Designing a minibinder against a glutathione-specific gamma-glutamylcyclotransferase

The surface this binder covers is made of helices, strands and loops, with charged side chains scattered among aromatic and aliphatic ones. It belongs to a glutathione-specific gamma-glutamylcyclotransferase from Candidatus Pacearchaeota, possibly one domain of the full protein. All structures and binding effects here are model predictions, and experiments might show otherwise.

Target: MKHLMVGYGSLLSHKSLKRTLHNKHFHPVIIKGYKRVFDVMDYKSKDPDVLNLEKSKKNFINGVLFEVNENELMKLKKREDAYNLEETKCYDFETKKSFGSCLICIDHHVAIDHHHKYPNKRYFVLCREAAYHISKKFGQVWDETTFTSSNKKVADWIKTHKEYDTINRRQ

Starting binder, 80 residues: QSLFDFIAEGGAELTVLFFEDRNPNLTEEDLDRLYDAADDVEDSGNSESDIRALVSLLERLASSGSSIDDLIRSARRPFR

Computed backbone of the complex, before any changes:
């Protein structure tokens, strides 16, 4: 049996998808009812924040849809500590037509206080460049639908944090 | 969950990314060798020999007090 999953962060990378999917095809999609936020901390990093999703009726995210087989799904389920696999609906990024149900990874354990924390820079750049590599339009939607832990939209946040903006970098 | 298994699932690039955060005394040459080894894993479609080469390099370059279990935890969580 095959299952459909959506990647929304580092899994946007063709390199990561190649390793995970053994070069299987994938599709750009939209998922409604979720907000993409840098609000999970890696305590060992100076700038510790990495991506998660929060349920939010007013938000949507873009991502990439890919297949996993039963063996791959069982391995994913085994390695999850605080993760849940949630079922949701996804839609084609361009046409908005339904692809039906898919699975997403969401962490329900979120750090309490992020007032003075930043996204992990290398991870932020990896995810964002992967989004722009899919297309400019996909990358721009990623910037408009992704937030820092202080609830700043990435599209606005990078204007005052130029070291994070590898797409529109000035000389 | 072992480092080998995470890398075999496509986690090589994130493993090296977070290893760099944990090991601030790495030379630029050592970082280049690590990213090259991760690229080799990708290019070979997660071959066992390339994964073992990357794992061996990580273990050799790890700072005193660095924990492989902590590295796996840091790199696995953001693999989304």
């Amino acid at each position: 049996m095959k299952h459909l999953m959506v990647g929304y962060g580092s899994l946007l990378s063709h390199k990561s998808l190649k390793r995970t999917l053994h070069n299987k095809h994938f599709h750009p999609v939209i998922i409604k009812g979720y907000k993409r936020v840098f609000d999970v901390m890696d305590y060992k990093s100076k700038d510790p924040d990495v991506l998660n999703l929060e349920k939010s009726k007013k938000n949507f995210i873009n991502g990439v849809l890919f297949e996993v087989n039963e063996n791959e799904l069982m391995k994913l389920k085994k390695r999850e500590d605080a993760y849940n696999l949630e079922e949701t609906k996804c839609y084609d990024f361009e046409t908005k037509k339904s692809f039906g149900s898919c699975l997403i990874c969401i962490d329900h354990h979120v750090a309490i206080d992020h007032h003075h924390k930043y996204p992990n820079k290398r991870y932020f750049v990896l995810c964002r460049e992967a989004a722009y590599h899919i297309s400019k339009k996909f990358g721009q939607v990623w910037d408009e639908t992704t937030f820092t832990s202080s609830n700043k939209k990435v599209a606005d946040w990078i204007k005052t944090h130029k070291e994070y903006d590898t797409i529109n970098r000035r000389q | 969950q072992s480092l080998f298994d995470f890398i075999a699932e496509g986690g090589a690039e994130l493993t090296v990314l977070f290893f760099e955060d944990r090991n601030p005394n790495l030379t630029e040459e050592d970082l280049d060798r690590l990213y090259d080894a991760a690229d080799d894993v990708e290019d070979s479609g997660n071959s066992e020999s390339d994964i073992r080469a990357l794992v061996s390099l990580l273990e050799r370059l790890a700072s005193s007090g660095s924990s492989i279990d902590d590295l796996i935890r840091s790199a696995r969580r953001p693999f989304r």

Each mutant is made from the running best and compared with it. Residues belong to the binder unless marked as the target's.

1. What do A12S, E13A and D21Y do to target engagement? Engagement is probably much weaker. In helix 2, A12 has no steady contact, E13 rests on target L126, and D21 hydrogen-bonds to target S45 and N120 and pairs with target R122. Tyrosine may be too bulky for that polar spot, but the mutant cannot be placed reliably, so the cause stays open.

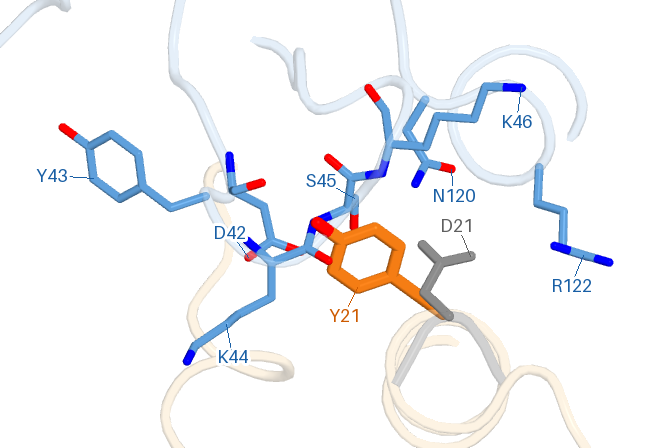
D21Y, laid onto the earlier pose near target D42, S45, N120 and R122, with the old side chain gray, the new one orange and target residues blue. Dashes in these pictures mark polar contacts in a single prediction; the text follows the consensus of the predictions, so the two can differ.

2. Would dropping the Q1N, L17P, E20D mutant mean missing a better binder? No, predicted binding falls sharply, and no dependable pose emerges. Q1 only grazes the target, whereas L17 lies against target R122 and Y123, and E20 forms a salt bridge with that arginine. Proline could disrupt helix 2, and aspartate has less reach than glutamate.

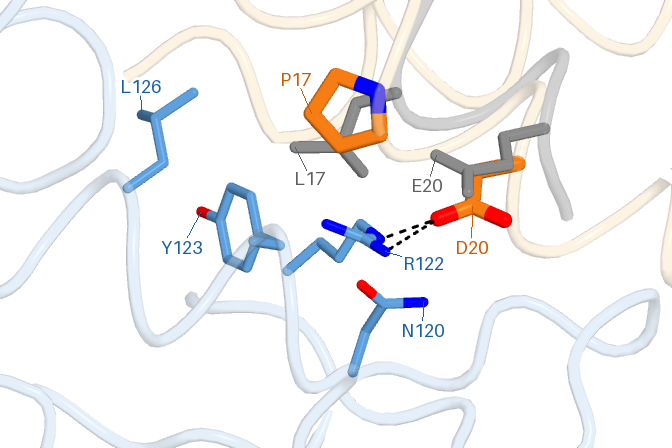
L17P and E20D beside target R122, Y123 and L126.

3. How do F6L, E13D and R80S affect affinity? Computed affinity drops steeply, leaving the pose uncertain. F6 hardly meets the target, and E13 touches target L126. The terminal R80 does more, pairing backbones with target Y8 and G9 and reaching target N52 and D107. Serine lacks its length and charge, a plausible but unisolated cause.

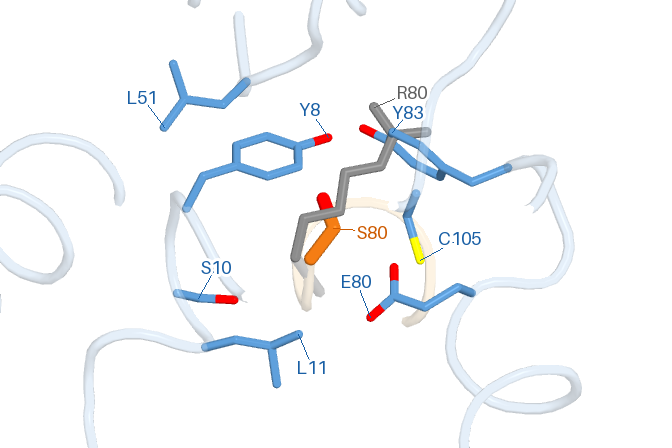
R80S among target Y8, S10, L51 and C105.

4. What follows for engagement from L17W, E42K and R80E? It is likely far weaker, with no trustworthy pose. L17W adds bulk against target R122 and Y123. E42K, in helix 3, puts a positive charge by target K15, and R80E puts a negative one where arginine pairs with target D107. Crowding or repulsion could be responsible.

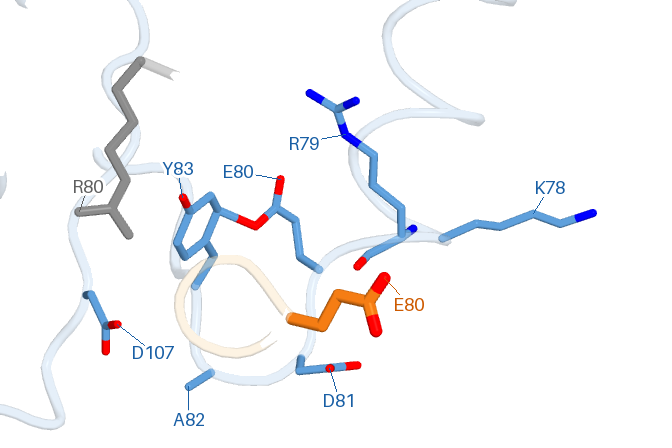
R80E, overlaid on the earlier pose, with target R79, E80, Y83 and D107.

5. Is a better binder lost if the F6A, E42Q, D70Y mutant is left out? No, it is expected to bind much less well. F6 is peripheral, but E42Q removes a negative charge beside target K15, and D70Y gives up helix 5's salt bridge to target K44. Poorer charge matching may matter, though no reliable pose is available to check.

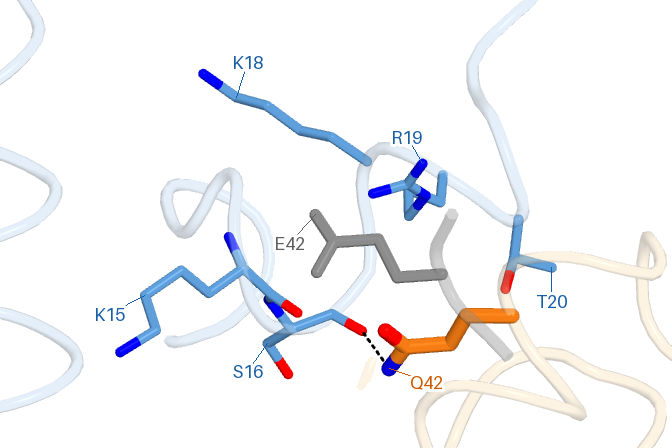
E42Q near target K15, S16 and R19.

6. What is the effect of P78A on affinity? Predicted affinity increases, and this mutant becomes the running best. At the end of helix 5, alanine keeps proline's backbone hydrogen bonds to target S10 and Y123 and its packing on target V50 and Y123. Elsewhere, E42 gains a backbone hydrogen bond to target R19, while N46 leaves that residue and D70 loses target K44. These contacts do not clearly explain the gain; perhaps alanine lets the helix end settle with less strain.

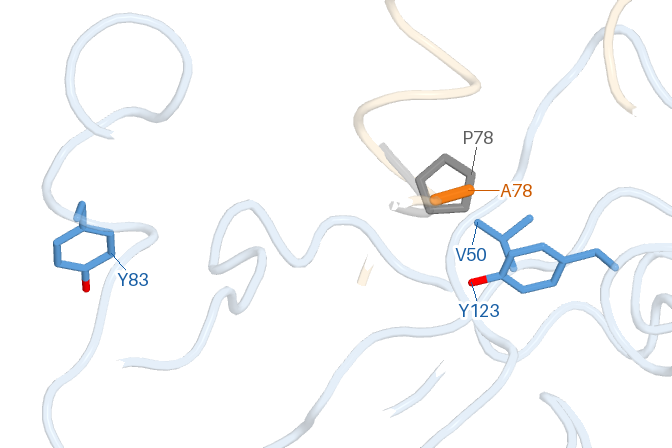
P78A with target V50, Y83 and Y123.

7. How does engagement respond to F18A, Y35V and R77Q? It probably weakens greatly. F18A removes helix 2's packing on target D42 and V50, while position 35 still only brushes target R122. Glutamine at 77 trades packing on target V40 for contact with target D42 and a hydrogen bond to target D107. The binder shifts, and R22 loses its salt bridge to target D42. The missing phenyl ring may be what unseats it.

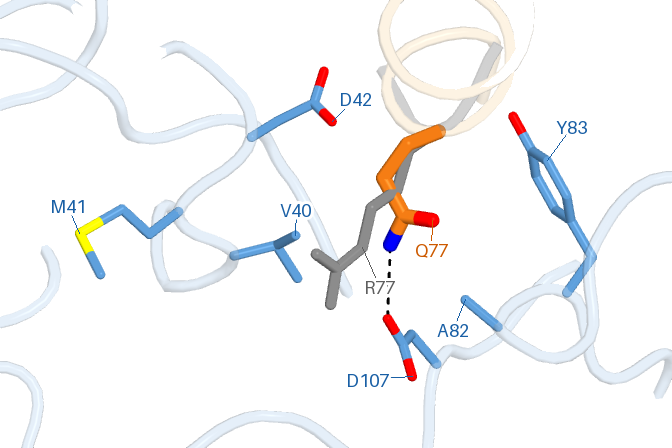
R77Q near target V40, D42 and D107.

8. Would discarding the L17I, F79N, R80K mutant mean missing a better binder? Yes, it is predicted to bind better, and all three changes carry forward. N79 stays against target L11 and adds a hydrogen bond to target S10. K80 keeps the bonds to target Y8, G9 and N52 and gives up packing on target C105. It also bonds to target S10 and the L51 backbone, and forms the salt bridge to target D107 that R80 lacks in the P78A design. I17 holds target R122 but loses target Y123 and L126, while Y35 now engages that arginine and E9 loses its salt bridge to target R79. The richer polar network at the tail may outweigh the losses, though no change is tested alone.

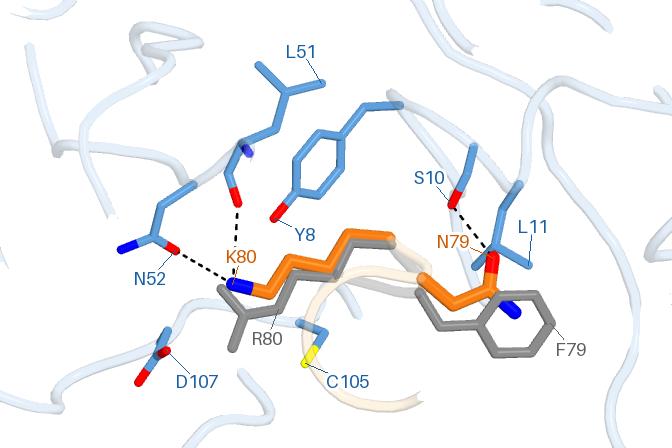
R80K and F79N among target Y8, S10, L11, N52 and D107.

9. What happens to affinity with D21A, S56A and S74A? Modelled affinity rises, making this the running best. D21 hydrogen-bonds to target S45 and N120 but sits near the like-charged target D42. Alanine gives up those bonds, still packs on target S45 and pairs backbones with target K46. E20 also regains packing on target R122. Positions 56 and 74 have little or no contact before or after. Relief of repulsion is a reasonable guess, although the other alanines could help by stabilizing their helices.

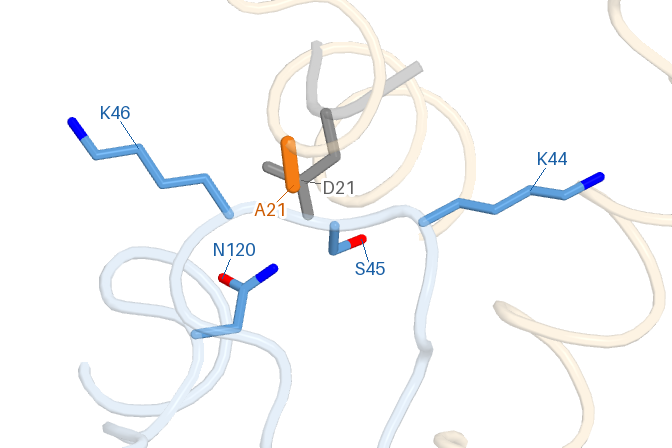
D21A beside target K44, S45, K46 and N120.

10. What do L14F, A78G and K80Y mean for engagement? It is expected to be far weaker, and the binder finds no convincing pose. L14F enlarges a helix 2 side chain lying on target S10, Y123 and L126. A78G removes the methyl group by target V50 and Y123 and may loosen the helix. K80Y removes the charge facing target D107. Any of these could contribute.

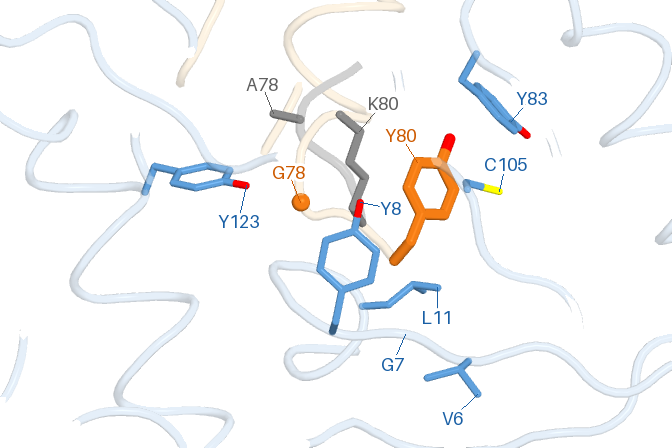
K80Y and A78G near target Y8, Y83, C105 and Y123.

11. Does setting aside the A21E, E42K, K80Q mutant cost a better binder? No, computed binding declines sharply. E21 still touches target S45 but loses the backbone bond to target K46. K42 abandons glutamate's salt bridge with target K15. Q80 holds on to target Y8 alone, losing target N52 and D107 among others. The pose moves, and I17 and F18 leave target Y123. Mismatched charge at several sites is a likely explanation.

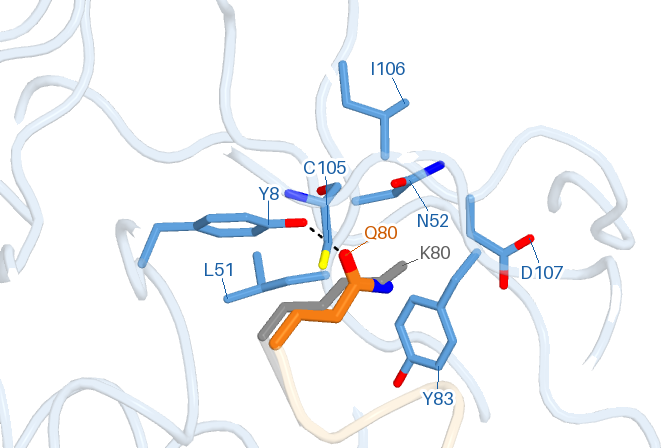
K80Q with target Y8, L51, N52 and D107.

12. How does affinity fare with I17A, R76F and K80R? The predicted decrease is large. A17 touches target R122 but no longer target Y123 or L126. F76 lies on target R79, as arginine does. R80 keeps lysine's polar bonds but loses packing on target Y83, and R77 stops packing on target D107. Thinner packing may be the cause, though these modest differences hardly explain so large a fall.

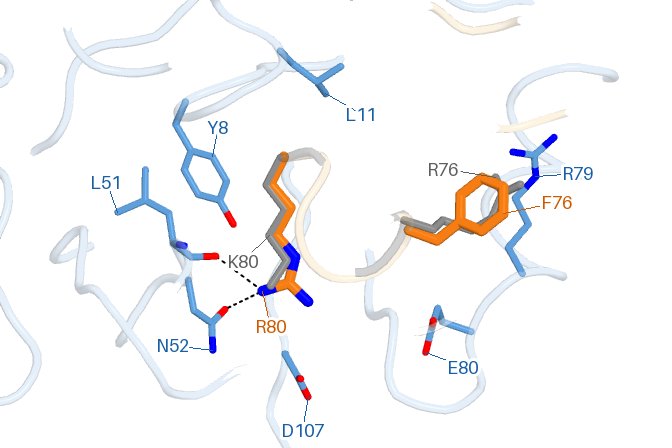
K80R and R76F near target Y8, N52, R79 and D107.

13. What is the consequence of R77Y for engagement? It is probably much weaker. From helix 5, R77 packs on target V40, forms a salt bridge with target D107 and hydrogen-bonds to the backbone of target H109. Tyrosine loses all of this and lies on target M41 and A82 instead, while A21 parts from target S45 and K46. Since the change comes alone, it suggests that this site prefers a long, positive side chain to an aromatic ring.

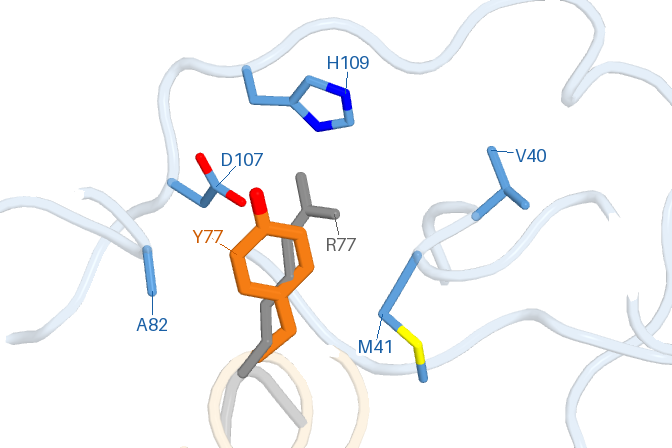
R77Y among target V40, M41, A82, D107 and H109.

14. Would omitting the F18Y, N79V, K80L mutant mean passing over a better binder? No, modelled binding is far poorer, with no credible pose. F18Y adds a hydroxyl to a ring packed on target V50 and Y123. Valine and leucine have no polar side-chain groups to offer target S10, N52 or D107, so the tail probably loses its hold.

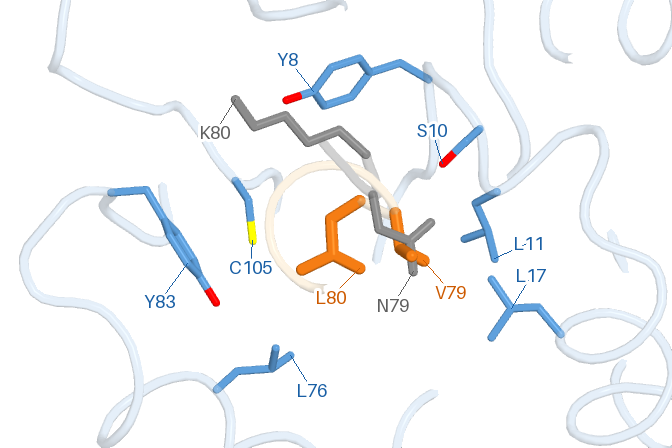
K80L and N79V near target Y8, S10, L11 and Y83.

15. What do L14F, R73D and R77Q do to affinity? Predicted affinity decreases. F14 keeps leucine's contacts and adds target S16, so the ring can be accommodated. In helix 5, D73 loses arginine's salt bridge to target E80, and Q77 keeps target V40 but loses target D107 and H109. K80 also loses its bond to target N52. A few new contacts nearby apparently fail to offset the lost charge pairs.

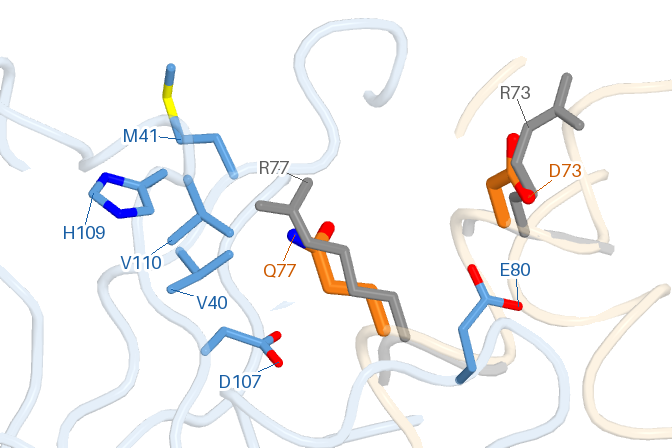
R77Q and R73D with target V40, E80, D107 and H109.

The best design overall is mutant 9, which carries L17I, D21A, S56A, S74A, P78A, F79N and R80K. It has a confidently modelled interface and is predicted to bind far better than the starting binder.

Final binder: QSLFDFIAEGGAELTVIFFEARNPNLTEEDLDRLYDAADDVEDSGNSESDIRALVALLERLASSGSSIDDLIRAARRANK

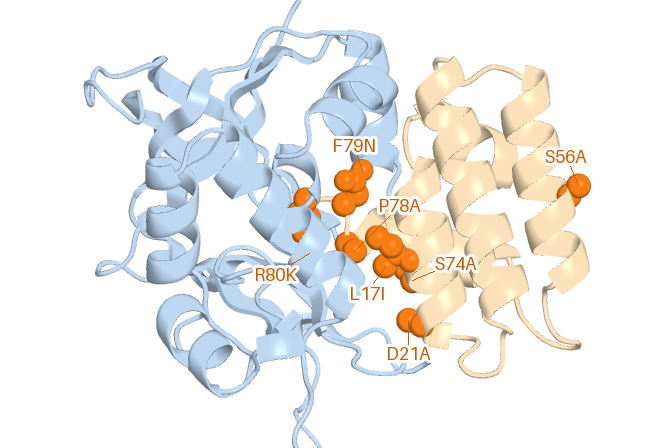
The whole final complex, with the target pale blue, the binder pale orange and side chains that differ from the start as orange spheres.

What does this target want? The predictions favor an interface carried by the binder's last few residues and helix 2. At the tail, they favor arginine at 77 and lysine at 80 facing target D107, a small alanine at 78 against target V50 and Y123, and a polar asparagine at 79 by target S10. In helix 2, they favor hydrophobic L14, I17 and F18 around target Y123, with a small, neutral residue at 21. Around the edges, the favored design pairs E20 with target R122, R22 with target D42, E42 with target K15, D70 with target K44 and R73 with target E80.

The predictions disfavor tyrosine at 77 most directly. With less certainty, because these changes come in groups, they also disfavor an uncharged or acidic residue at 80, glutamine at 77, proline in helix 2, alanine at 17 or 18, bulk or negative charge at 21, and lysine at 42.